A minibinder against a DUF6318 domain-containing protein

A histidine on a surface loop of the target marked one end of the binding site, and a patch of aromatic and aliphatic side chains lay toward the other. The target was a DUF6318 domain-containing protein from an unclassified Aeromicrobium, possibly just one domain of it, and the binder was an 83-residue helical minibinder. All structures and binding effects here were model predictions, and experiments might show something different.

Target sequence: MPPQASEDSPEGAAAFVKHYVDVFNYAAATGDVDELSRLSSPDCEGCQKYASKFRAIYSGGDRIAEKLWTLSDSDLLISRHMRVTAVINVNKGHGQTQPYKFNFDLPNEAPFVVEQLTLEETS

Starting binder sequence: MTLIERFEALLEEAEKNPEEAEEFAEELDDYFMFLMHVLERRGISSEAIERFKRLYEAYRASGGRSSSREELLELVKELKRAS

Backbone model:
């Protein structure tokens, strides 16, 4: 993990989310969810659903894209409760990419883990 | 068990348990999203993937009605044989 992602600051929280996206893409590309799971709270249902899905896909002999998530740069919003809101361009396959807003709920202080991962609804 | 096989099984389970349709729909959406990648990587034609997408969208719009489900299942069995 990059040293900045461990800093107890808004910049550290943003760096942590950027690192989490890299770890997510590694898990998606390989089926190795160990680091993704380590950076996720056991109680993060949104996180654990992805980890379980990647493990199931790869154990069945399937493969998915090398890069599922592309983080839109620097427009991360951090709230009082260390909620980082990020626009992530999700590679949906078949030539389609779609932006989604994700909320990453982090602890108020470092060290960071994702405590909840939610998709912001549009309606 | 391949992802398309898991998706087929889930569709069949949803038919048996219509009272849980919304819960099945959420899980099916998750599988569908990843199936777009899996089918492409196995070399399934763009036309077939487009048809699968249209049928899944129709299935979801209908709330999982039997006629939409039957059509979707038929294509899923074809995709399973082709992949």
């Amino acid at each position: 993990m990059p040293p900045q992602a461990s800093e107890d600051s808004p910049e550290g929280a943003a760096a942590f989310v950027k690192h989490y996206v890299d770890v997510f893409n590694y898990a998606a590309a390989t089926g190795d969810v160990d680091e993704l799971s380590r950076l996720s709270s056991p109680d993060c249902e949104g996180c654990q659903k992805y980890a379980s899905k990647f493990r199931a896909i790869y154990s069945g002999g399937d493969r998915i894209a090398e890069k599922l998530w592309t983080l839109s740069d620097s427009d991360l919003l951090i709230s009082r409760h260390m909620r980082v809101t990020a626009v992530i361009n999700v590679n949906k396959g078949h030539g389609q990419t779609q932006p989604y807003k994700f909320n990453f709920d982090l602890p108020n202080e470092a060290p960071f883990v994702v405590e909840q991962l939610t998709l912001e609804e549009t309606s | 068990m391949t992802l398309i096989e898991r998706f087929e099984a889930l569709l069949e389970e949803a038919e048996k348990n219509p009272e849980e349709a919304e819960e099945f729909a959420e899980e099916l959406d998750d599988y569908f999203m990843f199936l777009m990648h899996v089918l492409e990587r196995r070399g399934i034609s763009s036309e077939a993937i487009e048809r699968f997408k249209r049928l899944y969208e129709a299935y979801r719009a209908s709330g999982g009605r039997s006629s939409s489900r039957e059509e979707l299942l038929e294509l899923v069995k074809e995709l399973k044989r082709a992949s």

The binder's second helix supplied most of the starting interface. Its F34 lay against target Y50, K53, F54, I57 and I64. Its H37 touched target I64, A65, L68 and the N91 to G93 stretch, hydrogen bonding to the backbone of N91 and G93. Binder R41 packed on target R63 and I64 and hydrogen bonded to the I64 backbone, while binder V38 and R42 met target D62. The third helix reached the loop histidine, target H94.

Every substitution was made in the binder, on the best design so far, called the template. A mutant's substitutions were carried forward only if it became the new template.

With F34Y, H37G and R41M in place, predicted binding fell sharply. No reliable complex emerged, so the new contacts were unknown. Tyrosine added a hydroxyl at a largely nonpolar patch, glycine removed the histidine ring, and methionine could not donate arginine's hydrogen bond. Any of these might have been responsible.

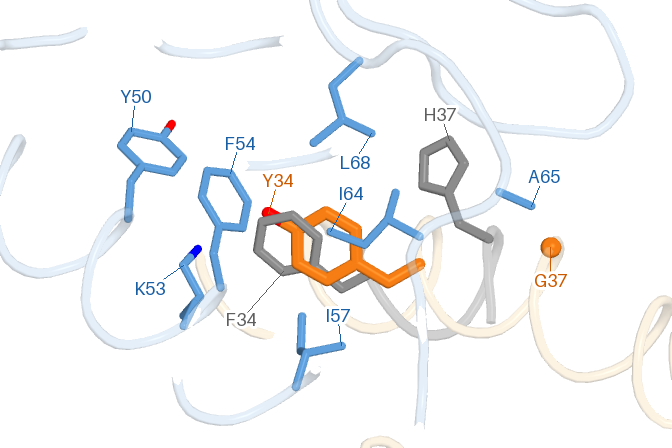
F34Y and H37G near target Y50, F54, I57, I64 and L68, with old side chains gray, new ones orange and target residues blue. Only one of the repeated predictions is pictured each time, with dashes for its possible hydrogen bonds; the discussion ignores those that don't recur across predictions.

The computed affinity conferred by F34Q and H37Y trailed far behind that of the template, and the binder found no convincing placement. Glutamine offered a polar amide where phenylalanine had covered hydrophobic side chains, while tyrosine was longer than histidine and lacked its ring nitrogens.

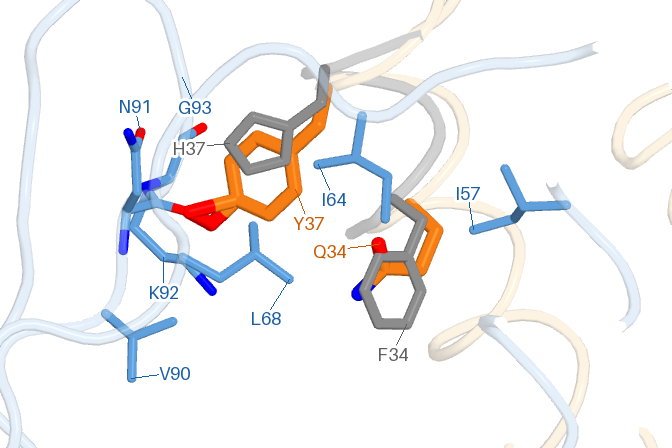
H37Y and F34Q beside target I57, I64, L68, N91 and G93.

Where M33I, F34I and M36Y were made, predicted affinity dropped steeply, again without a dependable pose. Both methionines had only grazed the target around K92. Replacing the extensively packed ring of binder F34 with a smaller, branched side chain seemed the likeliest cause, though it was not tested separately.

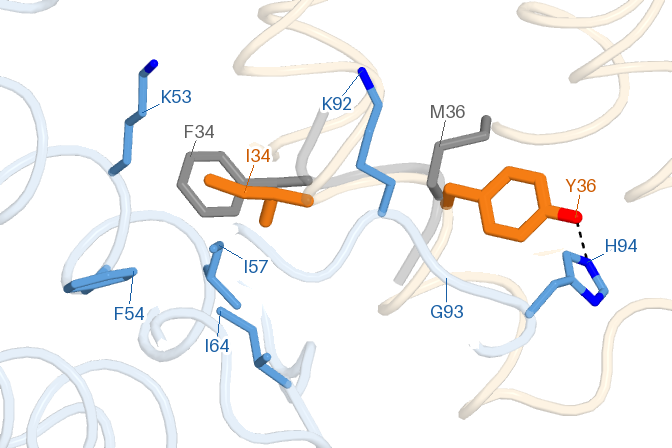
F34I and M36Y with target F54, I57, I64, K92 and G93.

F34R likely made the binder a much looser one than the template, and its position on the target could not be established. This substitution stood alone, so the loss belonged to position 34. Arginine presumably suffered from bringing a positive charge onto a hydrophobic patch bordered by target K53, itself positive.

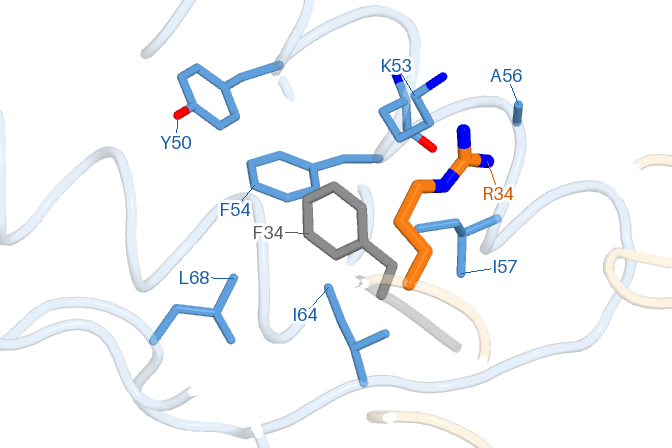
F34R laid onto the earlier design's pose, among target Y50, K53, F54, I57 and I64.

For the binder carrying F34W, H37F and V38E, association was predicted to be strongly disfavored relative to the template. No trustworthy structure resulted. Tryptophan may have been too bulky, phenylalanine could not make histidine's hydrogen bonds, and glutamate put an acid where valine had touched the acidic target D62.

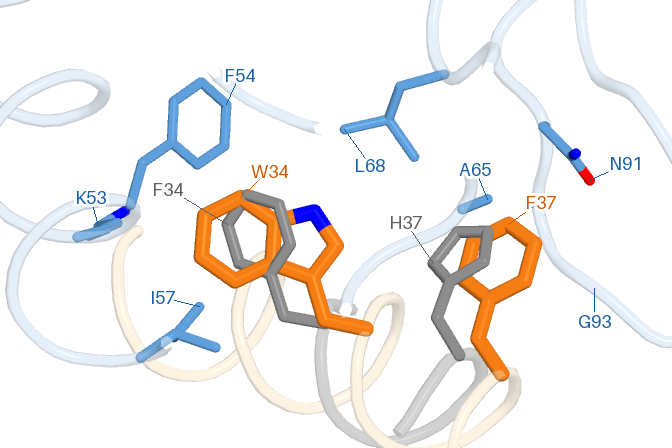
H37F and F34W near target F54, I57, L68, N91 and G93.

Taken alone, the R6Y mutant was expected to bind about as tightly as the template. The arginine had merely brushed target A56 and S59, and tyrosine made no lasting contact, as suited a peripheral position. Elsewhere binder M33 gained packing on target V90 and binder R41 lost its backbone hydrogen bond. The template was retained.

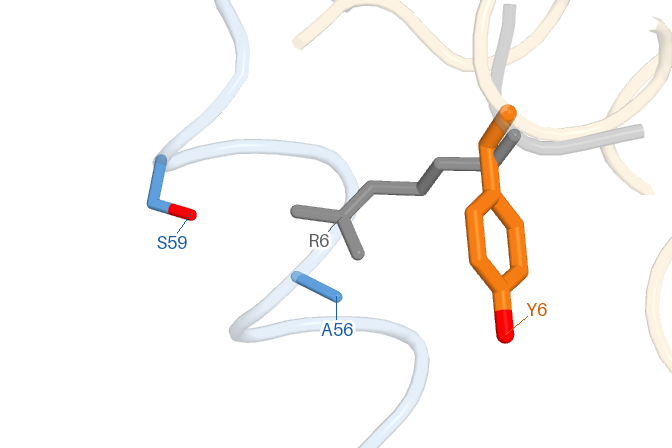
R6Y beside target A56 and S59.

With E27D in place, predicted binding rose, and this mutant became the template. Glutamate had made no persistent target contact, whereas aspartate formed a salt bridge with target K53. The charge was the same, so the shorter side chain probably held its carboxylate in a better position. Binder M33 and M36 also gained packing on target V90 and G93, respectively, although binder F34 lost touch with target Y50.

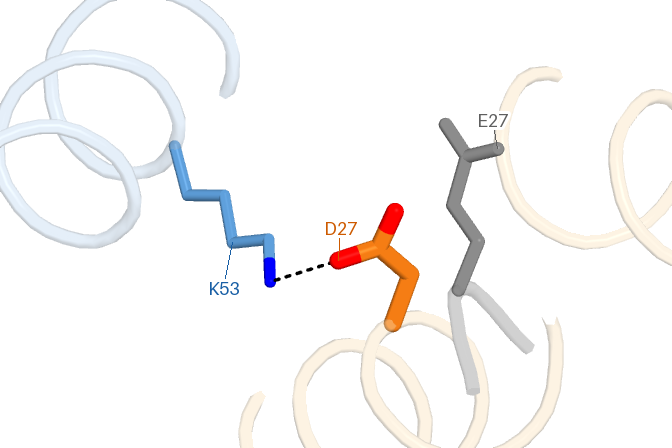
E27D with target K53.

The modelled affinity conferred by L3I, D30E and R41L fell well short of the new template's. Binder D30 had paired with target K49 and K53 and packed on the latter, but the longer glutamate kept only the K53 salt bridge. Leucine at 41 held target R63 and I64 but let go of A65, while isoleucine at 3 kept the old contacts and added packing on target D62. Poorer pairing with the lysines was one plausible cause.

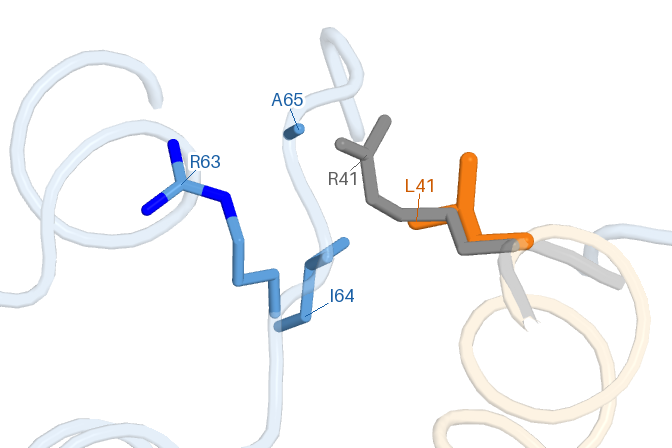
R41L against target R63, I64 and A65.

Where M1S, M33W and H37L were made, the binder's computed affinity declined steeply. Serine changed little at the terminus. Tryptophan reached further than methionine, adding target Y50 and L68 and a hydrogen bond to the N91 backbone. Leucine, however, lost histidine's backbone hydrogen bonds and its packing on target E66, K92 and G93, and the salt bridge from binder D27 disappeared. The large ring's new contacts evidently did not make up the difference.

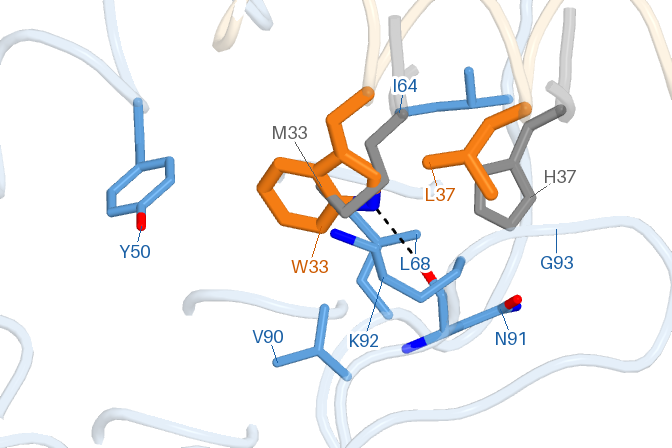
H37L and M33W among target Y50, L68, V90, N91, K92 and G93.

F34L, V38F and R41K together were predicted to make a far looser binder than the template. Leucine still touched target I57 and I64 but no longer reached K53, F54 or L68, suggesting that hydrophobicity without the ring's breadth was insufficient. Phenylalanine at 38 stayed on target D62, but binder R42 lost its salt bridge there. Lysine at 41 exchanged the arginine's packing for a salt bridge with target E66.

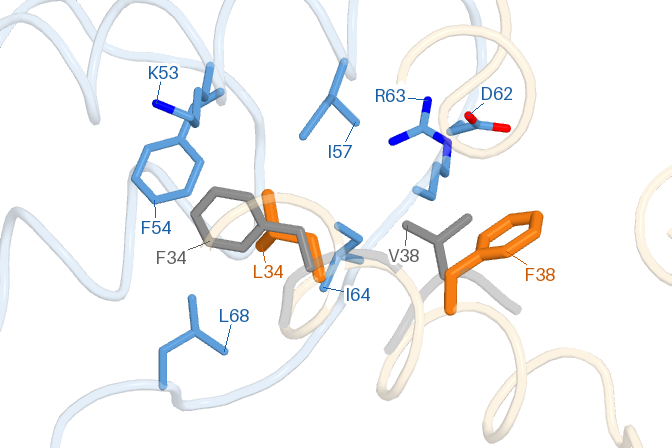
F34L and V38F near target K53, F54, I57, D62 and I64.

For the binder carrying E26Q, modelled association was disfavored relative to the template. The glutamate had held no steady contact, and glutamine only skimmed target K49, while binder R41 lost packing on target I64. The contacts explained little, though removing a negative charge near the target's lysines may have weakened a longer-range attraction.

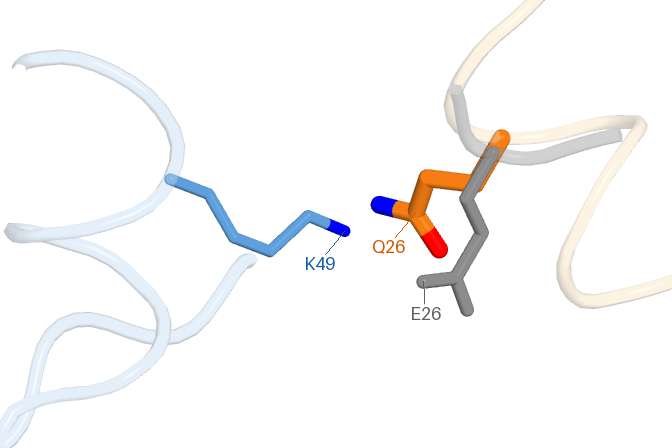
E26Q near target K49.

The mutant combining D30N and F34Q was expected to bind much less tightly than the template, and it yielded no credible pose. Asparagine removed the charge that had paired with target K49 and K53, and glutamine again replaced the aromatic ring with a polar group. Their separate costs could not be distinguished.

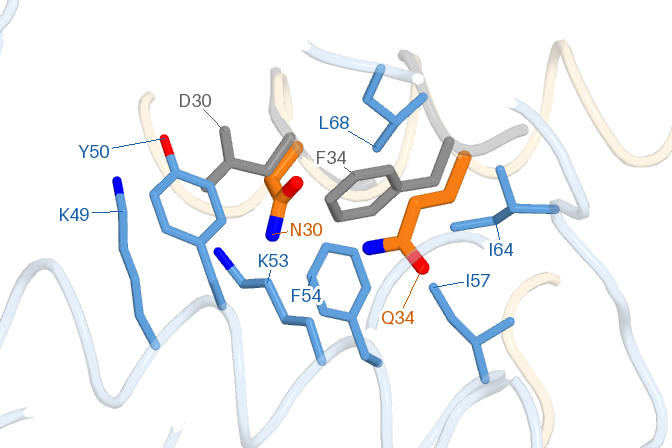
F34Q and D30N laid onto the earlier design's pose, with target K49, K53, F54, I57 and I64.

With M33I and R41V in place, computed binding rose, and both were carried into the next template. Isoleucine kept methionine's contact with target K92 but gave up V90. Binder R41 had sat close to the like-charged target R63, and valine packed on R63 and A65 without that repulsion. Binder F34 regained target Y50 while losing I64. Charge relief may have helped, but the uncharged methionine and leucine at 41 had appeared in mutants that fared badly, and neither new substitution was tested alone.

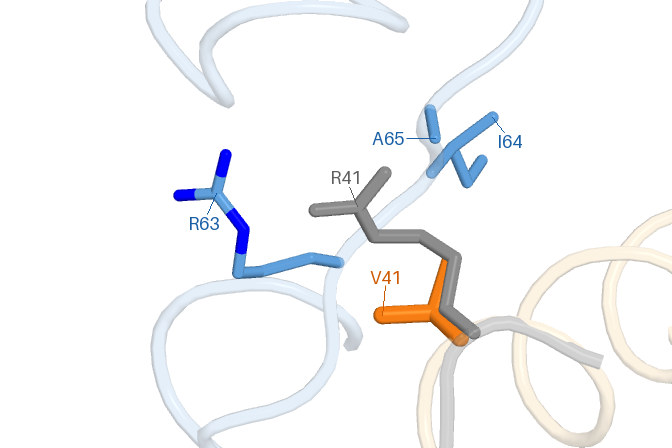
R41V beside target R63, I64 and A65.

The predicted affinity conferred by V38R and K53Y lay far below that of the template. Arginine replaced valine's packing with a salt bridge to target D62, and tyrosine, like the binder's own K53 before it, rested on target Q96. Meanwhile binder D30 shifted from target K49 toward Y50, binder F34 lost Y50, and binder V41 lost target R63. The attractive new charge pair may have come at the price of disturbed packing along the helix.

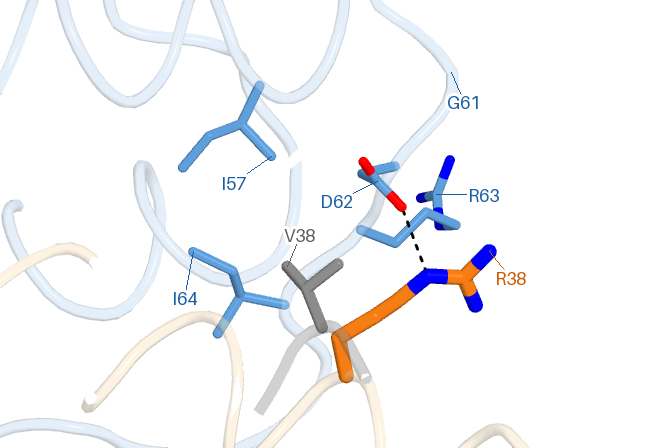
V38R with target I57, D62, R63 and I64.

Where L3V was made, expected affinity slipped. Valine preserved leucine's contact with target I57 and its backbone hydrogen bond to D62, and it added packing on D62. Further away there were some gains, but binder F34 lost target Y50 and L68, and binder D30 lost its K49 salt bridge. The shorter, beta-branched side chain may have altered how the binder sat.

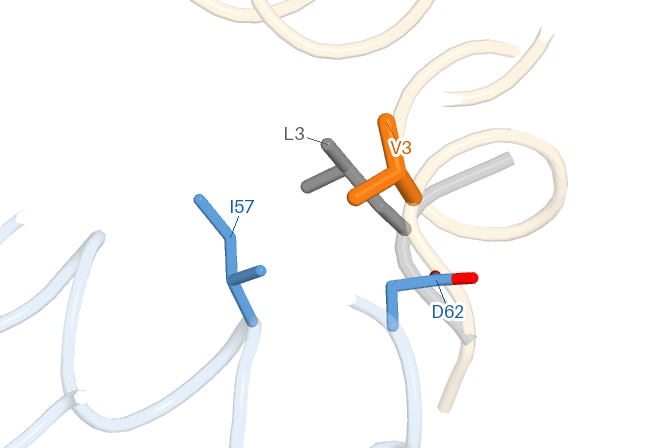
L3V against target I57 and D62.

T2R, Y31W and S46D together were predicted to make a tighter binder, which became the template. Tyrosine at 31 had packed on target K53, and the larger tryptophan also covered I57. Aspartate at 46 packed on target H94, which serine had hardly reached, while arginine at 2 remained as marginal as threonine. Binder F34 recovered target I64, and binder D30 gained packing on Y50 but lost its K53 salt bridge. Broader coverage at both ends of the site was a reasonable explanation, though no single substitution could be credited.

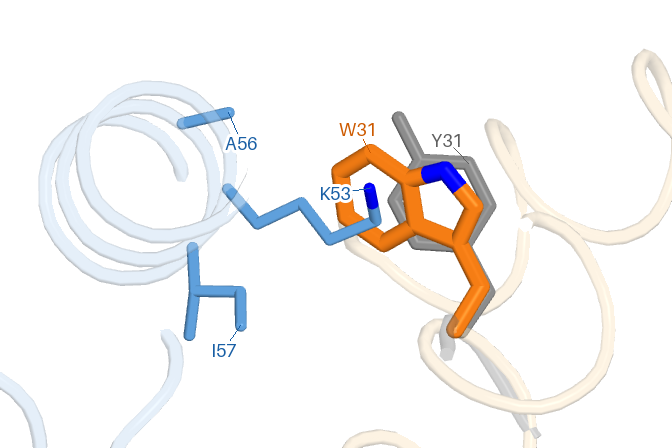
Y31W over target K53, A56 and I57.

For the binder carrying I33Y, F34V and V38N, computed association was heavily disfavored relative to the template. Tyrosine stayed on target K92, and asparagine traded valine's packing for hydrogen bonds to target D62 and the R63 backbone. Valine at 34 retained only target I57 and I64, much as leucine had, and binder D27 and D30 lost their hold on target K53. New polar contacts apparently could not offset an underfilled hydrophobic patch.

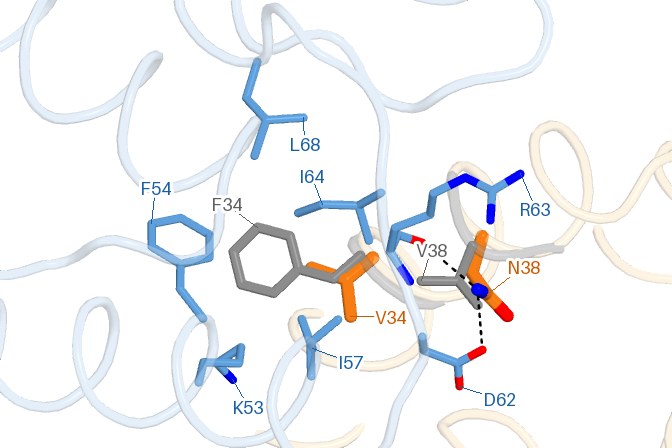
F34V and V38N near target F54, I57, D62, R63 and I64.

Taken alone, the I49L mutant was predicted to bind less tightly than the template. Both isomers packed on target H94, so the local contact did not account for the result. Small rearrangements may have spread, since binder L3 lost its backbone hydrogen bond, binder F34 lost target I64, and binder E40 lost target G93.

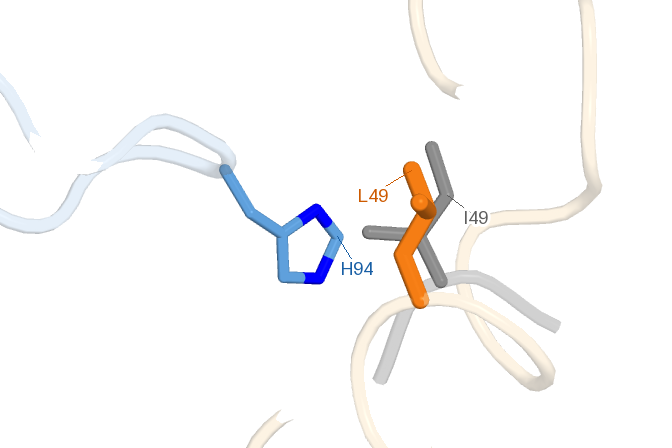
I49L beside target H94.

The best design overall therefore carried T2R, E27D, Y31W, M33I, R41V and S46D. It was predicted to bind far better than the starting design, with a confidently modelled interface.

Final binder sequence: MRLIERFEALLEEAEKNPEEAEEFAEDLDDWFIFLMHVLEVRGISDEAIERFKRLYEAYRASGGRSSSREELLELVKELKRAS

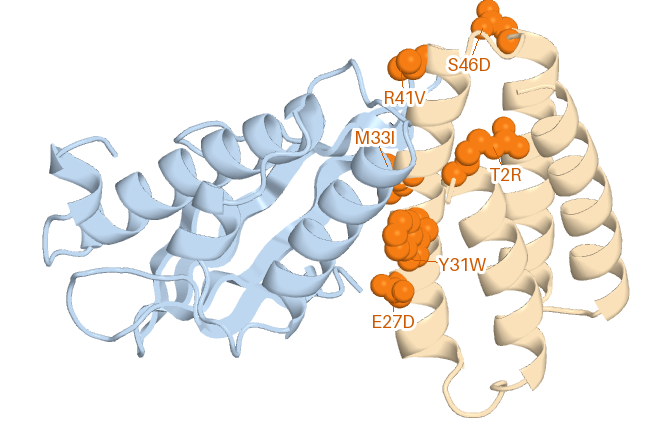
The whole final complex, with the target pale blue, the binder pale orange and side chains that differ from the start as orange spheres.

The predictions favored an interface centered on binder F34, whose flat, nonpolar ring spanned target Y50, K53, F54, I57, I64 and L68, and on binder H37, which hydrogen bonded to the target backbone at N91 and G93. Every mutant that replaced either fared much worse, although only F34R isolated the effect. Around this core, they favored leucine at 3 and a large aromatic at 31 against target I57, and acids at 26, 27 and 30 toward the target's lysines, with aspartate preferred at 27. The best design also had compact hydrophobic side chains at 33, 38 and 41, arginine at 42 paired with target D62, and D46, I49 and E50 around target H94, with isoleucine preferred to leucine at 49. The changes to avoid, by these predictions, were altering F34 or H37, neutralizing the acidic cluster, and adding salt bridges or hydrogen bonds at the expense of the central packing.